# Nanobody mutations against a Methylacidiphilum kamchatkense PDZ domain-containing protein

Target sequence, possibly one domain of the protein: MTVTGDLQNVFGGLHVVDLDPTLRSRLSLSPKATGIYLVDVEGGYPAFDLLYPGDVIEEIRRPGSAPIKIHSVAEFLQLINQIPATESVAVFLQRGNNQMFVLLKP

Starting nanobody: QVQLVESGGGLVQPGGRLRLSCAASGFTNPIDLTQWYRQSPGTERELVAAISDDGTLIDYGDSVKGRFTISRDNAKTTVYLEMNSLKPEDTATYYCSAQSETKFYWGRGTQVTVSS

A model of the two together, with the target as the first chain:
């Protein structure tokens, strides 16, 4: 499990894990499902009450940029460490049976 | 009271066009993101389009890219979905959703039917 902790942008306070076959099966996902699984969201960070435990983060999109598909926690960390503290970022995710965009604002 | 009201749905022939509107009222905080979804009976809800308040995020579902355009009226709290080259597969109830602060709001939907 990876924790984003003290990160000073919109992605602070996330507890995330890679999808693996056991997790895909437990969540009734396709064996080929991509993204990262959100285990918990710490209170007091921008994502609190916007992202929820159980969400699968599939893409992020920075202002004026193409969507970036997320395949692993390692890839996710590399991307979010580059995001300025003042930047809003959209997250495309699966929550239960629904896909949706959520806008994170500092 | 916060409300989202969709309008502009109706019956149209294949190849036709429609313009849907999502009118927001009663919001005390800015709307950060507006999205259009659609759903046919017996199917999952599908993302159609999304637009952020400053227009820097605009996105579309794969099945509608190149045919639909989302836009907003800067002078009013209204978001539009221009639908061109309509196909029978576009038949659905279309819902508007808005994110404001940490809350998501939904309209009651407007019916679009594409049939000869």
């Amino acid at each position: 499990m990876t924790v984003t902790g003290d990160l000073q942008n919109v992605f602070g306070g996330l507890h995330v894990v890679d999808l693996d076959p056991t997790l895909r099966s437990r969540l009734s996902l396709s064996p080929k499902a991509t993204g990262i699984y959100l285990v918990d969201v710490e209170g007091g960070y921008p994502a609190f009450d916007l992202l929820y435990p159980g969400d699968v983060i599939e893409e992020i999109r920075r202002p004026g940029s193409a969507p970036i598909k997320i395949h692993s926690v390692a890839e996710f960390l590399q991307l979010i460490n580059q995001i300025p503290a003042t930047e809003s970022v959209a997250v495309f995710l699966q929550r239960g049976n629904n896909q949706m965009f959520v806008l994170l604002k500092p | 009271q916060v409300q989202l009201v969709e309008s502009g749905g109706g019956l149209v022939q294949p190849g036709g066009r429609l313009r849907l509107s999502c009118a927001a009222s009663g919001f005390t905080n800015p709307i950060d993101l507006t999205q259009w979804y659609r759903q046919s009976p017996g199917t999952e809800r599908e993302l159609v389009a999304a637009i952020s308040d400053d227009g820097t995020l605009i996105d579309y579902g794969d099945s509608v890219k190149g045919r639909f355009t989302i836009s907003r009226d800067n002078a009013k709290t209204t978001v539009y979905l221009e639908m061109n080259s309509l196909k029978p597969e576009d038949t659905a109830t279309y819902y508007c959703s808005a994110q404001s602060e940490t809350k998501f709001y939904w309209g009651r939907g407007t019916q679009v039917t594409v049939s000869s």

The site spans target strand residues R61, V89, A90 and Q99 to L103, along with target loop residues D49, L50, R62 to G64, P67, S88 and K105. All structures and changes in binding here are computed by a model, with nothing measured in the lab.

Numbering runs sequentially along each chain, and residues belong to the nanobody unless marked as the target's. Each candidate is made from, and compared with, the parent sequence, the best design so far.

## Candidate 1

Q: T56 in CDR2 touches target P63 and G64. In CDR3, Q99 packs against target L103 and hydrogen-bonds to its backbone, while F104 rests on target M100 and V102. What does T56I+Q99V+F104A do?

A: It scores far below the parent sequence, and the model cannot place it reliably. Valine has no side-chain hydrogen bond to offer and alanine lacks the ring, so either loss could matter.

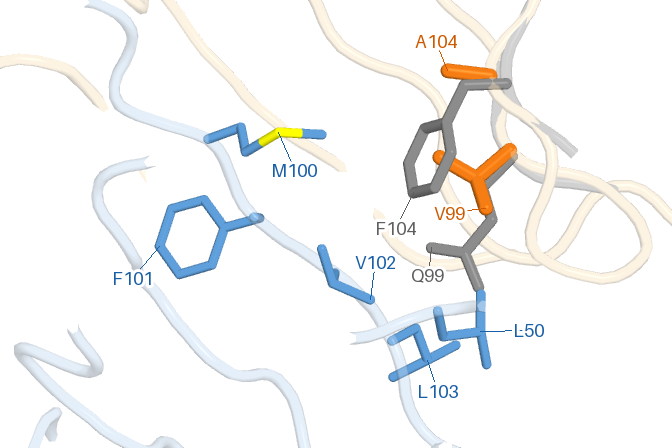
F104A and Q99V on the parent's pose near target M100 to L103, with old side chains gray, new ones orange and target residues blue. These views use one predicted model apiece and draw its polar contacts as dashes; the text goes by what most predictions agree on, which may be fewer bonds.

## Candidate 2

Q: In CDR2, A50 contacts target F101 and D53 grazes target K105. How does A50L+D53G fare?

A: Predicted binding is improved, and this becomes the parent sequence. L50 still meets target F101, G53 makes no lasting contact, and D59 and Y60 gain contacts with target R61, though a few others disappear. Leucine plausibly covers the aromatic ring better than alanine, but the glycine may also contribute.

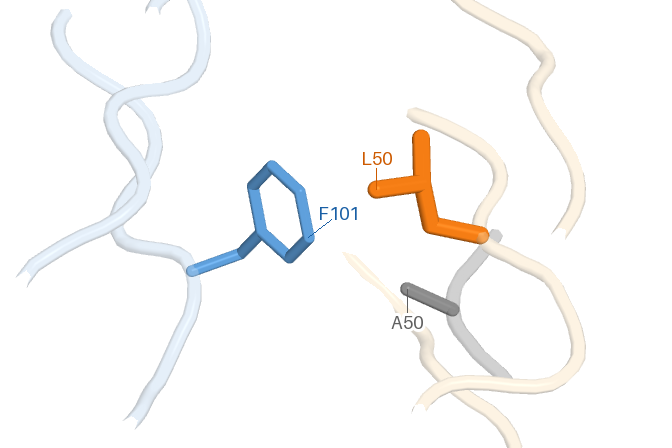
A50L beside target F101.

## Candidate 3

Q: L50 lies on target F101, G53 is free of the target, and Q99 bonds to the target L103 backbone. What follows from L50A+G53D+Q99R?

A: The candidate is far less likely to bind, by the model, and has no dependable pose. It is simply the starting design plus Q99R. Since the start has a defined interface, arginine is the likely culprit, perhaps too long to reproduce glutamine's hydrogen bond.

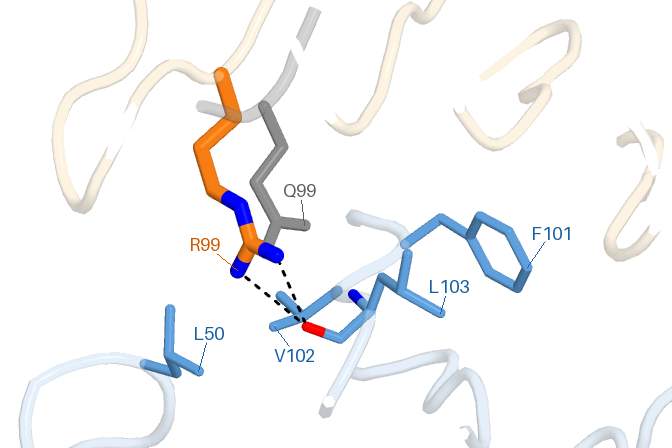
Q99R near target F101, V102 and L103.

## Candidate 4

Q: Q99 holds target L103, while K103 in CDR3 has no regular partner. What about Q99R+K103R, with L50 and G53 retained?

A: The pair is predicted to be very harmful, and the pose is again uncertain. K103R is a conservative change away from the contacts, so suspicion stays on Q99R.

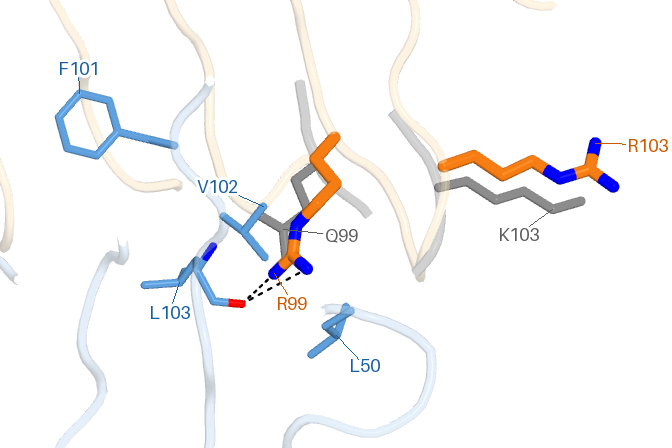
Q99R and K103R, with target L50 and F101 to L103.

## Candidate 5

Q: Neither I31 in CDR1 nor G55 in CDR2 touches the target consistently. What is the effect of I31F+G55I?

A: It scores above the parent sequence and replaces it. Neither new side chain settles against the target, so contacts do not explain the gain. An effect on loop shape is possible.

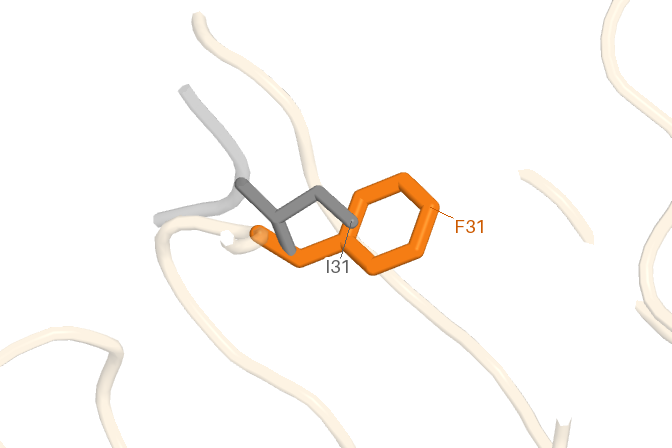
I31F, with no target residue close enough to draw.

## Candidate 6

Q: P30 in CDR1 sits off the interface, and D59 in CDR2 forms a salt bridge with target R61. How does P30G+D59Y compare?

A: Predicted binding is reduced. Y59 lies against target R61 and P67, but the salt bridge goes, as does Y60's backbone hydrogen bond to that arginine. A neutral ring probably cannot replace the charge pairing, although G30 may also loosen CDR1.

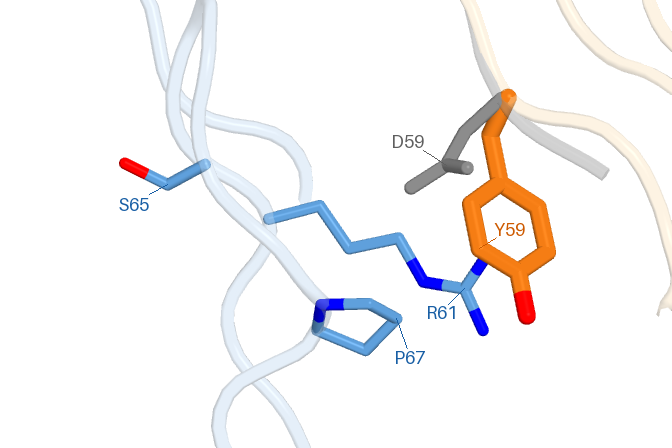
D59Y beside target R61, S65 and P67.

## Candidate 7

Q: L50 covers target F101, T56 brushes target P63, and E101 in CDR3 brushes target L50. Where does L50D+T56A+E101Q land?

A: It scores far below the parent sequence. D50 stays against target F101, A56 loses touch, and Q101 remains marginal. D32 and L33 lose some packing, while D54 gains a salt bridge with target K105. Burying a carboxylate against a nonpolar ring is the likeliest cost.

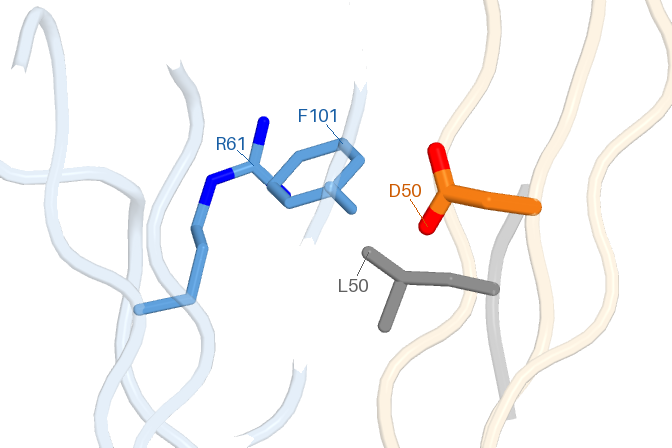
L50D near target R61 and F101.

## Candidate 8

Q: D32 in CDR1 pairs with target K105, T56 grazes target P63, and T102 in CDR3 contacts target D49 and L50. What does D32Q+T56W+T102I bring?

A: The combination is predicted to be harmful. W56 rests on target P63 and I102 keeps threonine's partners, but neutral Q32 only skims target L103 and K105. D54 takes up a salt bridge with the lysine, which may be a poor substitute for the original. L57 also loses contacts, so the cause is uncertain.

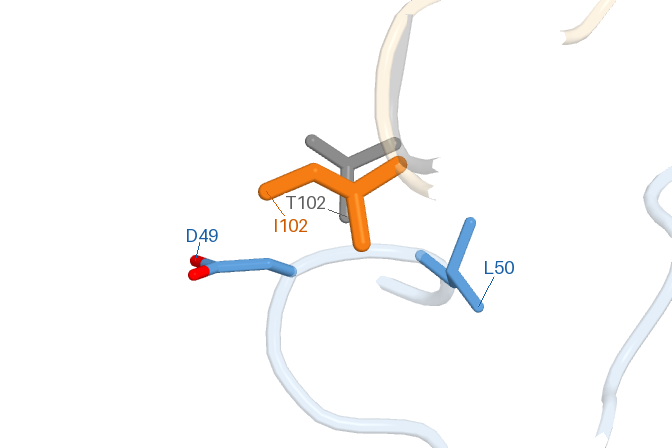
T102I beside target D49 and L50.

## Candidate 9

Q: L57 in CDR2 nestles among target R61, R62, P63 and A90, and F104 lies on target L50, M100 and V102. What happens with L57F+F104H?

A: By the model, binding becomes far less likely. F57 additionally reaches target V89 and L103, while H104 loses target L50. The ring at 57 may crowd its niche, or polar histidine may suit the hydrophobic patch poorly. Touching more residues need not mean fitting better.

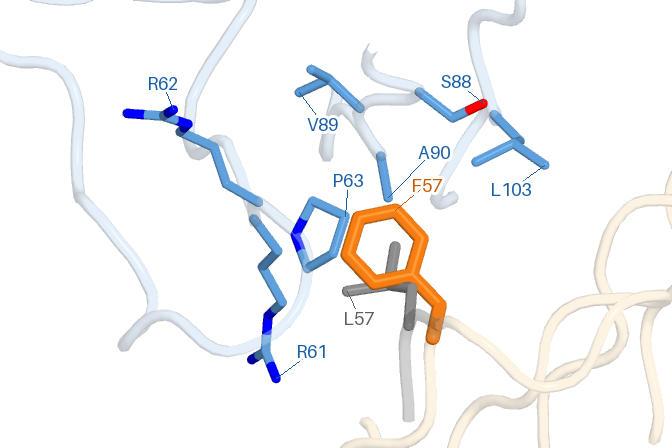
L57F among target R61 to P63, S88 to A90 and L103.

## Candidate 10

Q: T28 and N29 in CDR1 and I58 in CDR2 have no stable target contacts in the parent sequence. How does T28K+N29L+I58T do?

A: These mutations are predicted to be helpful together, and all are carried forward. None engages the target directly. T56 settles on target P63 and L57 reaches target V89, while Q35 and Y37 lose hydrogen bonds to the target F101 backbone. T58 may reposition its neighbours, but the contacts give no clear explanation.

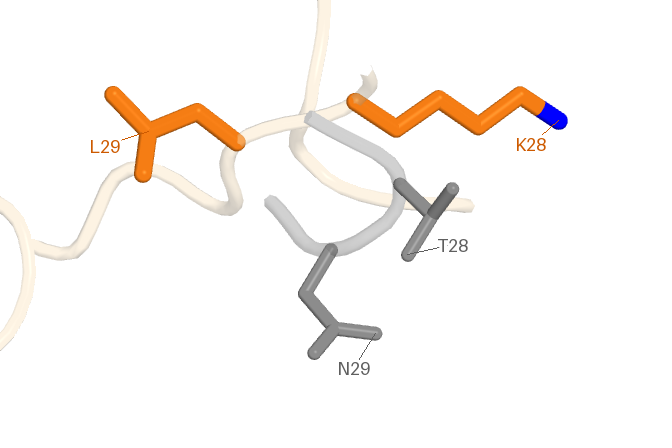
T28K and N29L, with no target residue near enough to show.

## Candidate 11

Q: L33 in CDR1 touches target F101 and L103, L50 touches target R61 and F101, and L57 spans target R61 to P63, V89 and A90. What comes of L33F+L50R+L57F?

A: Predicted binding is greatly reduced. The nanobody shifts: F33 adds target A90 and V102, R50 keeps only target F101, and F57 contacts target R61, A90 and F101. Q35 and L47 come off target F101. Three larger side chains probably overfill this area, and R50 brings positive charge near target R61.

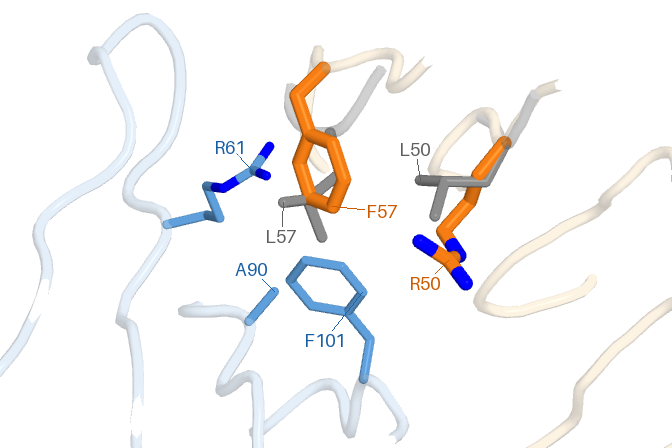
L57F and L50R near target R61, A90 and F101, with the old binder laid onto the new pose.

## Candidate 12

Q: L33 sits against target F101 and L103, and E101 just reaches target L50. What does the model make of L33M+E101D?

A: The candidate scores below the parent sequence. M33 adds target V102, and D101 stays peripheral. The contacts show no obvious defect, though flexible methionine may fit less snugly than branched leucine.

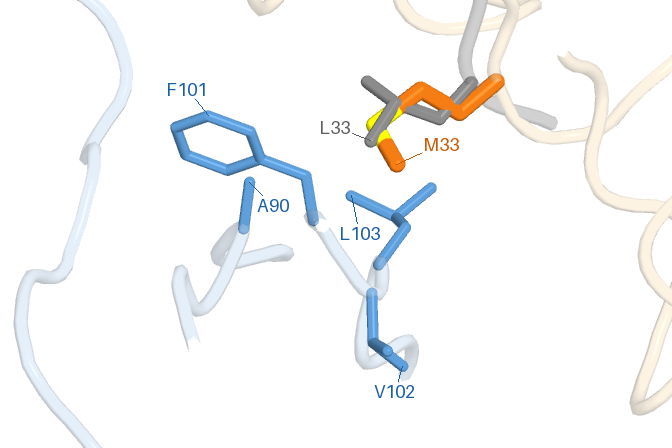
L33M beside target A90 and F101 to L103.

## Candidate 13

Q: L50 contacts target R61 and F101, and T56 rests on target P63. What is the result of L50A+T56S?

A: This nanobody is less likely to bind, by the model. The pose moves, A50 retains only target F101, and S56 merely grazes target G64. L57 slips off target R62, P63 and V89. The smaller side chains may give CDR2 less support, consistent with the gain in candidate 2.

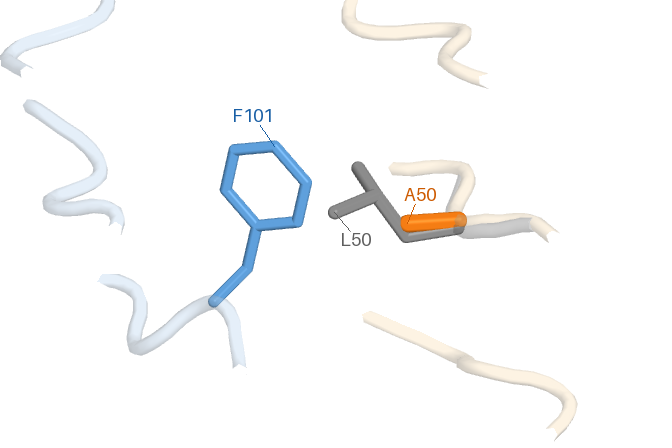
L50A beside target F101, with the old binder laid onto the new pose.

## Candidate 14

Q: L50, L57 and D59 all meet target R61, the last through a salt bridge, and L50 also covers target F101. How does L50G+L57Y+D59L fare?

A: The set is predicted to be very harmful. G50 loses contact, Y57 hydrogen-bonds to the target R61 backbone, and L59 lies on target R61 and F101. The new bond apparently cannot offset the lost leucine packing and charge pair, and a ring at 57 may itself be costly.

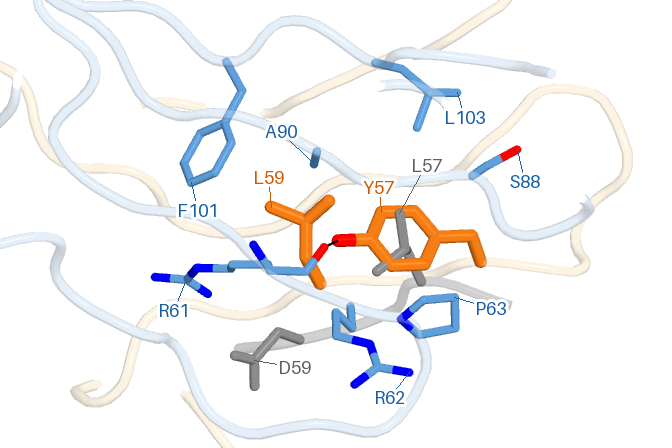
L57Y and D59L near target R61 to P63, A90, F101 and L103.

## Candidate 15

Q: L33 and Q35 in CDR1 both touch target F101, and L33 also meets target L103. What does L33W+Q35I do?

A: Predicted binding is sharply reduced. W33 spreads onto target A90 and V102, I35 stays on target F101, and L57 loses target V89. Tryptophan may be too bulky here, like phenylalanine in candidate 11, though losing polar Q35 could also matter.

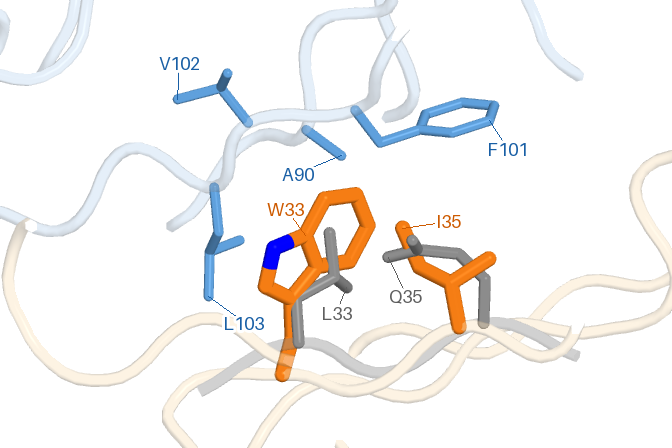
L33W and Q35I beside target A90 and F101 to L103.

## Candidate 16

Q: D32 forms a salt bridge with target K105, and Q99 bonds to the target L103 backbone. How does D32S+Q99L compare?

A: It scores far below the parent sequence, with no trustworthy pose. Serine lacks the charge, and leucine, though similar in size to glutamine, lacks the amide. Two polar anchors are probably lost at once.

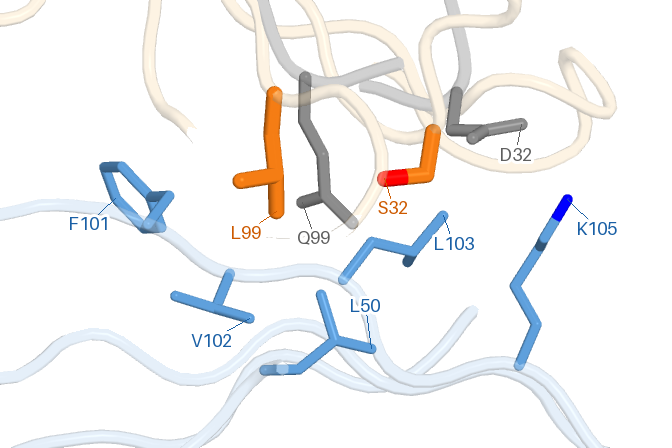
Q99L and D32S on the parent's pose, near target F101 to L103 and K105.

## Candidate 17

Q: D32 pairs with target K105, L50 contacts target R61 and F101, and F104 covers target M100 and V102. What follows from D32W+L50E+F104V?

A: The model finds binding far less likely and cannot settle on a pose. Any of the three could be responsible: W32 removes a charge partner, E50 brings charge to a hydrophobic contact, and V104 offers less surface.

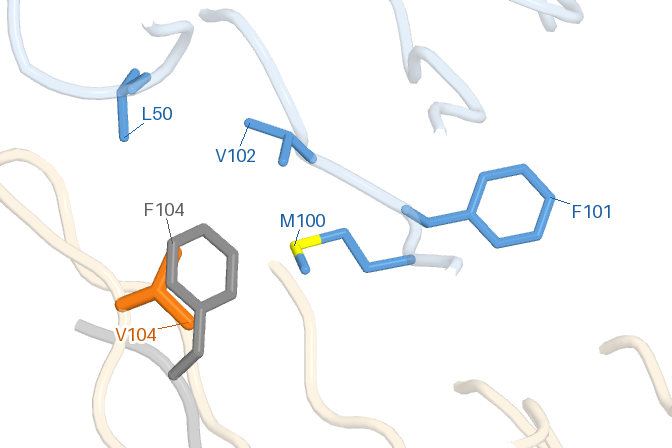
F104V near target L50 and M100 to V102.

## The best design and what the target favors

Candidate 10 is the best overall and scores far above the start, with a confidently modelled interface. It carries T28K+N29L+I31F+A50L+D53G+G55I+I58T.

Final sequence: QVQLVESGGGLVQPGGRLRLSCAASGFKLPFDLTQWYRQSPGTERELVALISGDITLTDYGDSVKGRFTISRDNAKTTVYLEMNSLKPEDTATYYCSAQSETKFYWGRGTQVTVSS

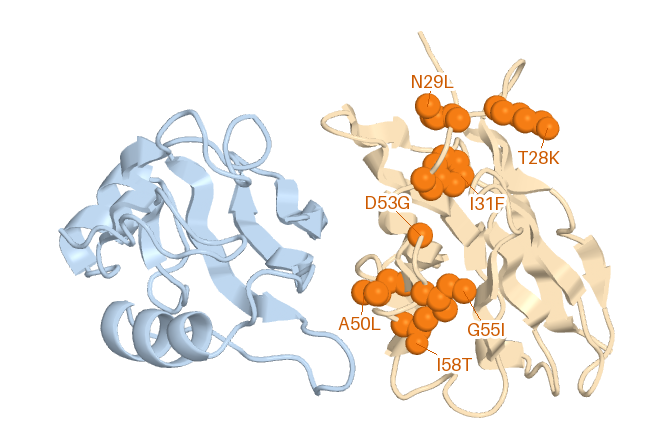
The final complex, with the target pale blue, the nanobody pale orange and side chains that differ from the start as orange spheres.

The predictions favor medium-sized hydrophobic side chains at the centre. L33, L47 and L50, together with Q35, surround target F101, while L57 fits between target R61 to P63 and target V89 and A90. F104 supplies an aromatic cover for target M100 and V102, and T56 and T102 touch the flanking target loops.

They also favor three polar anchors: D32 for target K105, D59 for target R61, and Q99 for the target L103 backbone. Every candidate that replaces Q99 loses its reliable pose.

Most mutations arrive in groups, so individual effects remain inferences. On that basis, the predictions favor leaving room for changes at noncontact loop positions such as 28, 29, 31, 55 and 58, and avoiding aromatic rings at 33 or 57, charged or tiny residues at 50, smaller or polar residues at 104, and removal of any polar anchor.